A surface that mixes charges of both signs with exposed backbone poses a difficult chemical problem, because a binder must repay the cost of stripping water from every polar group it covers. The site studied here, on a methyltransferase FkbM domain-containing protein from Alphaproteobacteria, was of this kind, with arginines and acidic residues spread across helices and neighbouring loops. The binder was a nanobody, numbered sequentially along its chain, as was the target. All structures and binding effects described here were computed predictions, not measurements.

The target sequence was: MRLNAFRNIEERLSDAMSIDAYCRVVNARNALRGKAQRIAPVPGEDSALHVARTGAEEIHICRRGRHNRYKRGITAGVDALAADYHLNRIDTLRDGLFIDCGANVGELGLWARARGHGYVAFEPEALEARCCDLNNFGGEARTIRKALWKEETTLRFYTKPESADSSVLAGHGMEDFVEIAATTFDAAVDLSSVTGPVIFKLEAEGAEPEVLEGARNSLDRIDWVAVDCGYERGPAKAHTFVETNTFLQDHGFRLEAAQFRRVTALYRRTG

The starting nanobody was: DVQLQASGGGSVQAGGSLRLSCVASQNIESFSSMGWYRQVPGSQRERVALISSTYIKYAGSVEGRFTISRDNAKNSIYLQMNNLKPEDSAVYYCRAIDPGHYWGQGTQVTVSS

Structure prediction before any mutation:
């Protein structure tokens, strides 16, 4: 979930075009540079939705500029994201269940499903959730449009642009918020019929400790946790690595891999 | 409906080699991945090898001995199995993964000591 997402200048300027014009400009640029990627509007969907194609591969997206993640191919872009979460280190012998907290458009669903895993996705943003449905569920509304949290509730996320210098204050910026339905892992994820490994990807924009608290009664059934602890917690944009690491190690997980530029880590259950 | 025909199993002495083949009834580029699994009676099927357009992964027990490959023109995948051990004895199944999940009929591999 990206309530405080930073938008680049290219995204802001490109928003002035219709989606048709935007796709034509991107495609013309790619053709001139010898790139195979093409993007197109999706008929019958919200005007923000478009599809990126390279060969037989496609991915539905809803934010302009996101196609750049896939300019070397969709599978290559998805594998790069999986590597950011250290998922390439997971060496399961059986099909399992991949639970994607903060799924966005569901890139990691493509990764998980290509490995035979079941896929459960949480994404509160409507456009991203629709893309995830198209990418992973044949367009069926199966992406759970709720945030994971420590309890069932409604969360308020105050929206102000990080690039707009929050110290200047855009008048009533502190009062502008979105309401997001929230649930717990324990209430929303049924592991009772799962016989293979359970892989939990956790990206909660600074709420990782609260999400883990809401998973407390499921932790003994989770085999792997891949977490983004990066700099998104509170006004200070703090990382959550220390408390997340302490919590997971106190609950039978050991750190398998980490990288500290983005503060991502992979944990494996030891017993 | 996708059909997968696996073949190439048989009996071999330890240290020997076999090559498994799997032919699909449709274009295999349409699948996200394909793979080989094996099953010993009384156990669940376990992944042996997986291949996609950018990715090959092996079970640790077969890495260095087995090689998975793909021939898109023949709609086929293969498993070259070298330095076979008695513990490699199993029914081997090919699989096409996503969209959908399809299994071939198994082919028996028996490795005698």
């Amino acid at each position: 979930m990206r309530l405080n997402a930073f938008r680049n200048i290219e995204e802001r300027l490109s928003d002035a075009m219709s989606i048709d014009a935007y796709c034509r400009v991107v495609n013309a640029r790619n053709a001139l540079r010898g790139k195979a990627q093409r993007i197109a509007p999706v008929p019958g969907e919200d005007s923000a939705l478009h599809v990126a194609r390279t060969g037989a591969e496609e991915i539905h997206i809803c934010r302009r500029g996101r196609h750049n993640r896939y300019k070397r191919g969709i599978t290559a872009g998805v594998d790069a994201l999986a590597a950011d979460y250290h998922l390439n280190r997971i060496d399961t012998l059986r099909d399992g269940l991949f639970i994607d907290c903060g799924a966005n458009v569901g890139e990691l669903g493509l990764w998980a499903r290509a490995r035979g895993h079941g896929y459960v996705a949480f994404e509160p943003e409507a456009l991203e959730a629709r893309c995830c449905d198209l990418n992973n569920f044949g367009g069926e509304a199966r992406t759970i449009r709720k945030a994971l949290w420590k309890e069932e509730t409604t969360l308020r996320f105050y929206t102000k642009p990080e690039s707009a210098d929050s110290s200047v204050l855009a008048g009533h910026g502190m009062e502008d918020f979105v309401e997001i339905a929230a649930t717990t892992f324990d209430a929303a994820v049924d592991l009772s019929s799962v016989t293979g490994p359970v892989i939990f990807k956790l990206e909660a924009e600074g709420a990782e400790p609260e999400v883990l608290e809401g998973a407390r009664n499921s932790l003994d059934r989770i085999d792997w946790v891949a977490v983004d602890c990066g700099y998104e917690r509170g006004p200070a944009k703090a990382h959550t690595f220390v408390e997340t690491n302490t919590f997971l190690q106190d609950h039978g997980f050991r750190l398998e891999a980490a990288q500290f530029r983005r503060v991502t880590a992979l944990y494996r259950r030891t017993g | 409906d996708v059909q997968l025909q696996a073949s190439g199993g048989g009996s071999v002495q330890a240290g020997g080699s076999l090559r498994l083949s799997c032919v699909a009834s449709q274009n295999i580029e349409s699948f996200s991945s394909m793979g080989w699994y094996r099953q010993v009676p009384g156990s669940q099927r376990e992944r042996v090898a997986l291949i996609s357009s950018t990715y090959i992964k092996y079970a640790g027990s077969v890495e260095g001995r087995f090689t998975i490959s793909r021939d898109n023109a023949k709609n086929s995948i293969y498993l070259q199995m070298n330095n076979l051990k008695p513990e490699d004895s199993a029914v081997y199944y090919c699989r096409a993964i996503d969209p959908g999940h399809y299994w071939g009929q198994g082919t028996q591999v028996t490795v005698s000591s």

In the starting model, the binder's Tyr37, Arg47 and Arg95 converged on the target's Asp95. Binder Leu50 and Tyr55 lay against target Arg115, and binder Asp98 formed a salt bridge with target Arg113. Each round was compared with the working design, the best found up to that point.

The first round changed binder lysine 57 to asparagine and isoleucine 97 to glycine, a pair strongly disfavored by the calculation. Lys57, in CDR2, had hydrogen-bonded to the backbone of target Ile90, while Ile97, in CDR3, had rested against target Ala114. The variant could not be placed on the target with confidence. Asparagine has less reach than lysine and glycine has no side chain to pack, so either replacement might have been responsible.

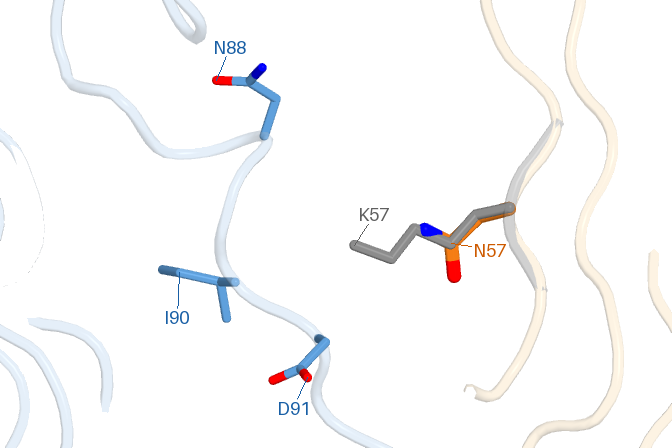
Lysine 57 to asparagine, overlaid on the earlier pose near target Asn88, Ile90 and Asp91, with the old side chain gray, the new one orange and target residues blue. In every panel, a dashed line is a polar contact in that particular model; the text follows the consensus of the predictions, so the two can differ.

Changing proline 99 to serine, in the binder's CDR3, was favored by the calculation. Proline had made no persistent contact, whereas serine packed against target Phe137 and formed a backbone hydrogen bond to target Arg142. The pose also shifted: binder Ser32 and Ser33 exchanged contacts with target Ala114 for contacts with Arg113, and binder Gln44 lost its hydrogen bond to target Arg94. Removing proline's ring may have let the loop settle against the target. Ser99 entered the working design.

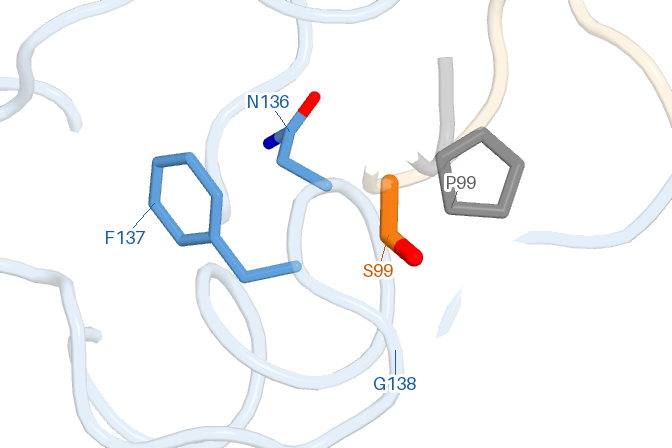
Proline 99 to serine, with the old binder overlaid on the new pose beside target Asn136, Phe137 and Gly138.

The next round took tyrosine 58 to serine, in the binder's CDR2, and the calculation disfavored it. Both side chains only grazed target Leu93, so the contacts did not account for the result. Tyr58 was retained.

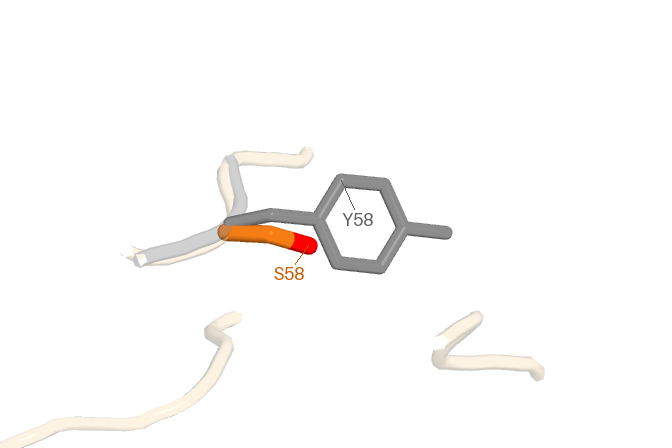
Tyrosine 58 to serine, with no target residue close enough to be drawn.

Reducing binder serine 99 to glycine was disfavored by the calculation. The packing on target Phe137 and the backbone hydrogen bond to Arg142 both disappeared, leaving only glancing contact with Arg113 and Asn136. Glycine can make the same backbone bonds as serine, so the loss suggested that a side chain helped to hold this part of the loop in place.

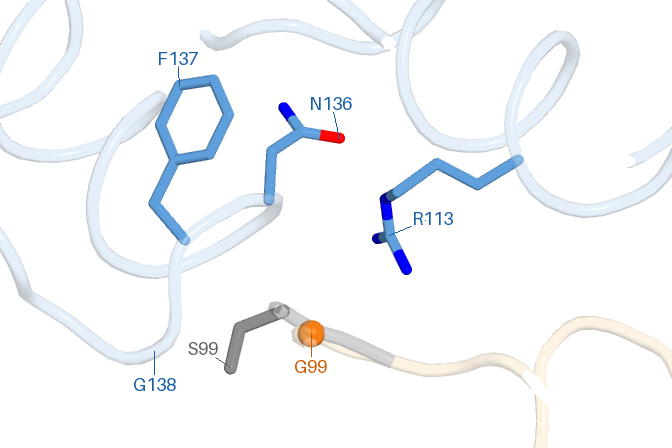
Serine 99 to glycine, shown with target Arg113, Asn136, Phe137 and Gly138.

The replacement of leucine 50 to valine, in the binder's CDR2, was heavily disfavored by the calculation. Leucine had covered target Arg115 and Gly116, and with valine no reliable pose emerged. Both are hydrophobic, but valine is shorter and branches closer to the backbone, so it probably could not fill the same space. Leu50 stayed.

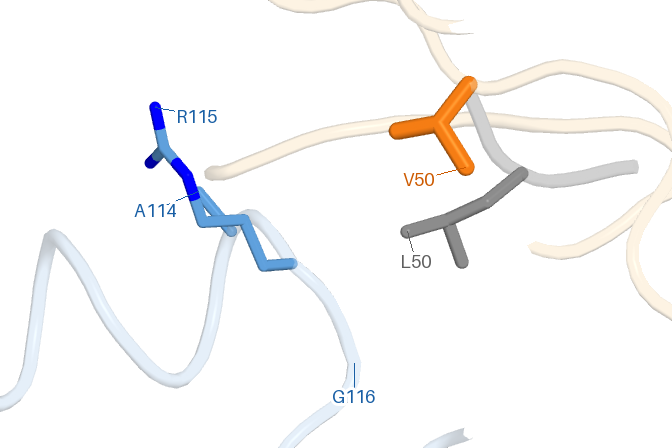
Leucine 50 to valine, beside target Ala114, Arg115 and Gly116.

In the binder's CDR1, serine 32 to alanine was favored by the calculation. Serine had both hydrogen-bonded to target Arg113 and packed against it, and alanine kept only the packing. The hydrogen bond may have been worth less than the cost of taking the hydroxyl out of water, a cost that a methyl group avoids. Ala32 was carried forward.

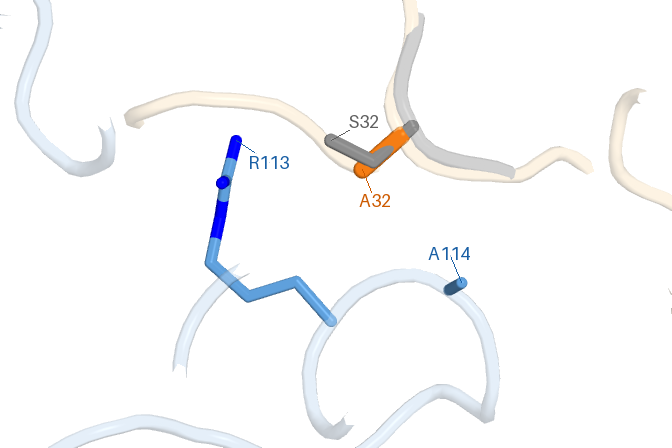
Serine 32 to alanine, next to target Arg113 and Ala114.

The calculation favored glycine 100 to glutamate, in the binder's CDR3. Glycine had no lasting contact with the target, while glutamate formed a salt bridge with Arg142. The new carboxylate also came close to the like charge of target Glu140, but the attraction apparently outweighed that repulsion. Glu100 joined the working design.

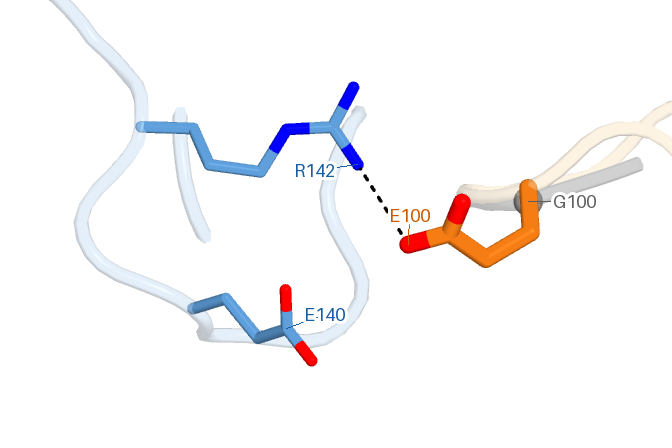
Glycine 100 to glutamate, shown with target Glu140 and Arg142.

Binder serine 33 to tyrosine and tyrosine 55 to histidine were then tried together and were strongly disfavored by the calculation. Ser33, in CDR1, had hydrogen-bonded to the backbone of target Arg113 and touched Ala114, and Tyr55, in CDR2, had lain against target Arg115. The variant had no dependable binding pose. A large ring at position 33 may have crowded the target helix, or histidine may have covered the arginine less well. The round could not separate these possibilities, and neither replacement was kept.

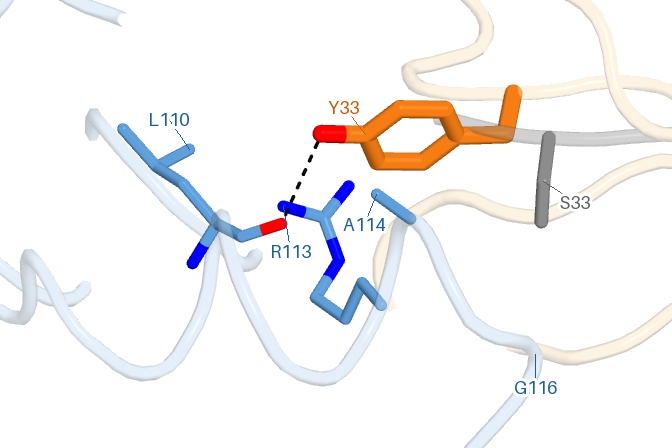
Serine 33 to tyrosine, near target Leu110, Arg113, Ala114 and Gly116.

Changing the binder's arginine 95 to isoleucine was sharply disfavored by the calculation. This CDR3 arginine had formed a salt bridge with the target's Asp95, and without it the complex could not be modelled confidently. Isoleucine offers a carboxylate neither charge nor hydrogen bonds, which suggested that this ion pair anchored the interface. The working design kept its arginine.

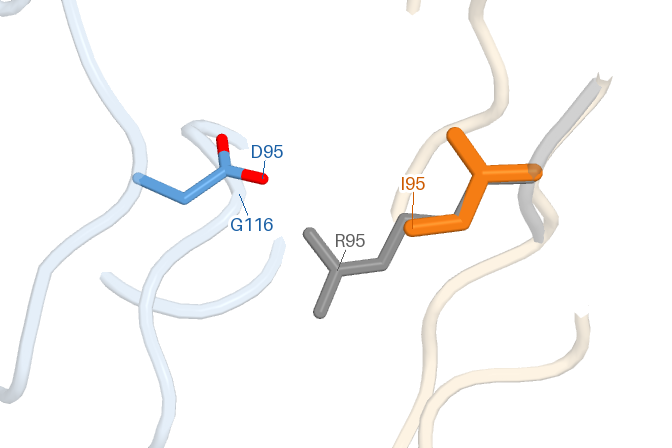
Arginine 95 to isoleucine, overlaid on the earlier pose with target Asp95 and Gly116.

A round combining aspartate 98 to leucine with serine 99 to tryptophan, both in the binder's CDR3, was favored by the calculation. Leu98 gave up the salt bridge to target Arg113 but preserved the backbone hydrogen bond to it. Trp99 kept the backbone bond to target Arg142 and extended the packing from Phe137 to Arg113, Asn136 and Gly138. The broad indole ring plausibly suited this stretch of surface, although neither replacement was tested alone. Both were adopted.

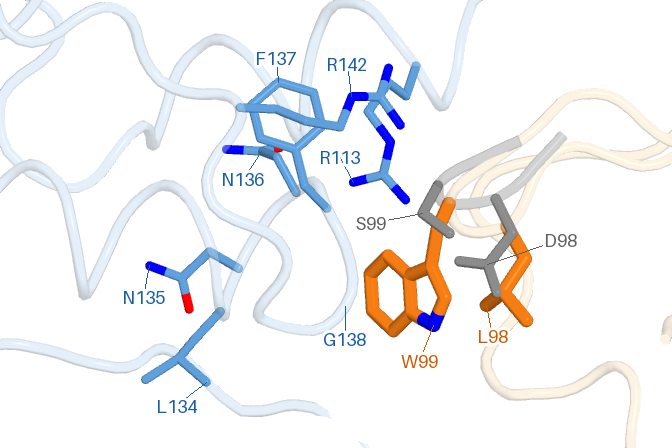
Serine 99 to tryptophan and aspartate 98 to leucine, with target Arg113, Leu134, Asn135, Asn136, Phe137, Gly138 and Arg142.

Binder tyrosine 58 to serine was tried again in this new background and was neutral in the calculation. Contact with target Leu93 remained marginal, and a salt bridge that binder Lys57 had by then formed with target Asp91 was lost. The contacts did not explain why the earlier penalty had gone. The working design was left unchanged.

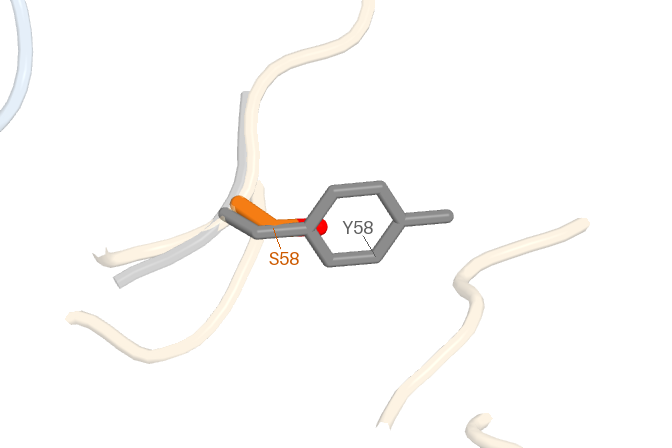
Tyrosine 58 to serine in the later background, with no target residue near enough to be drawn.

Serine 52 to leucine, in the binder's CDR2, together with glutamate 100 to aspartate, was strongly disfavored by the calculation. Leu52 packed on target Ala114 as serine had, but Asp100, shorter by a methylene, lost the salt bridge to target Arg142. Binder Ser33 moved its hydrogen bond from the backbone of target Arg113 to that of Ala114. Binder Ala32 and Arg47 lost their packing on target Arg113 and Arg94, respectively, while binder His101 gained contact with target Gly116. Added bulk, shortened reach or both could have caused the decline, and the pair was discarded.

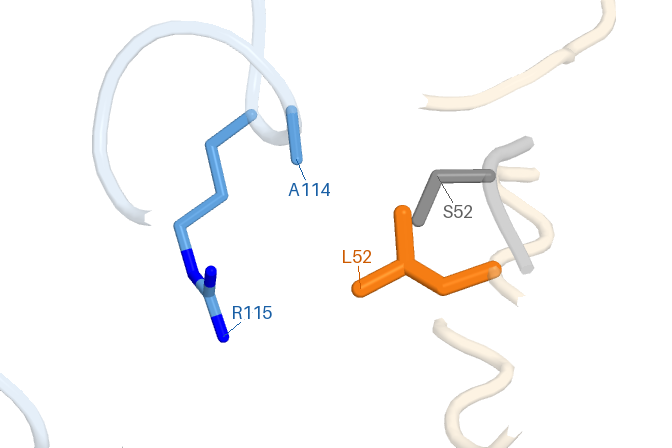
Serine 52 to leucine, beside target Ala114 and Arg115.

Binder tyrosine 58 to leucine was neither favored nor disfavored by the calculation. Leucine, like tyrosine, only brushed target Leu93, so the aromatic ring seemed to add little here. Tyr58 remained.

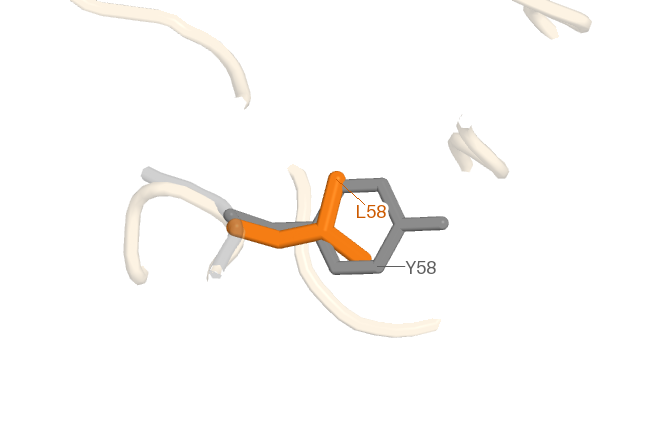
Tyrosine 58 to leucine, with no target residue within drawing range.

With binder tyrosine 58 to valine, the calculation again showed essentially no change. The smaller, branched side chain had the same faint contact with target Leu93, consistent with a position at the rim of the interface. It was not adopted.

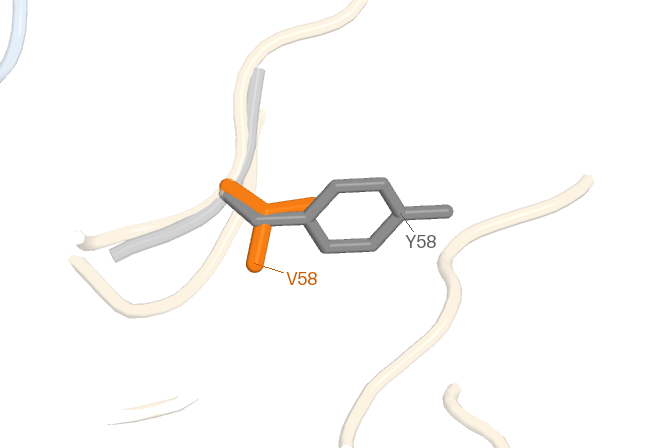
Tyrosine 58 to valine, with no target residue close enough to appear.

The best design overall carried Ala32, Leu98, Trp99 and Glu100. It was strongly favored by the calculation over the starting nanobody, and its interface was predicted with confidence.

Its sequence was: DVQLQASGGGSVQAGGSLRLSCVASQNIESFASMGWYRQVPGSQRERVALISSTYIKYAGSVEGRFTISRDNAKNSIYLQMNNLKPEDSAVYYCRAILWEHYWGQGTQVTVSS

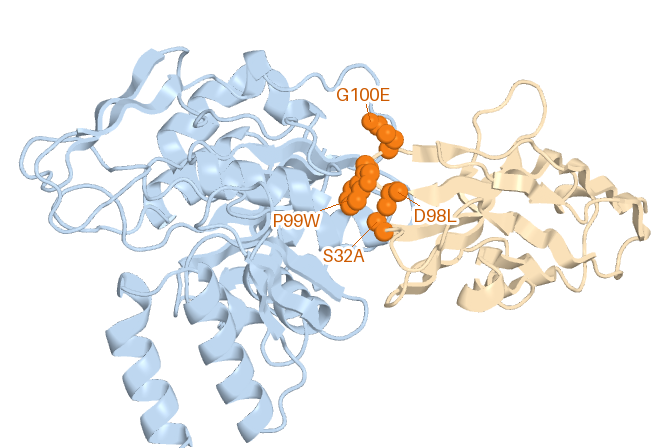
The whole final complex, with the target pale blue, the binder pale orange and the side chains that differ from the start as orange spheres.

Taken together, the predictions favored a binder that met the target's Asp95 with arginine at position 95, supported by binder Tyr37 and Arg47, which were never varied. They favored leucine at binder position 50 over target Arg115 and Gly116, and alanine at position 32 against target Arg113. In CDR3, the preferred arrangement was Leu98 paired with Trp99, whose ring lay along target Asn136 to Gly138, followed by a glutamate at position 100 that reached target Arg142. Binder position 58 was tolerant in the best design, though serine there had been penalized earlier.

The predictions argued against replacing binder Arg95 with a hydrophobic residue, shortening Leu50, or placing proline or glycine at position 99. Binder Ser33, Ser52, Tyr55, Lys57 and Ile97 were changed only within disfavored pairs, so keeping them was the cautious choice, although their individual contributions remained unresolved.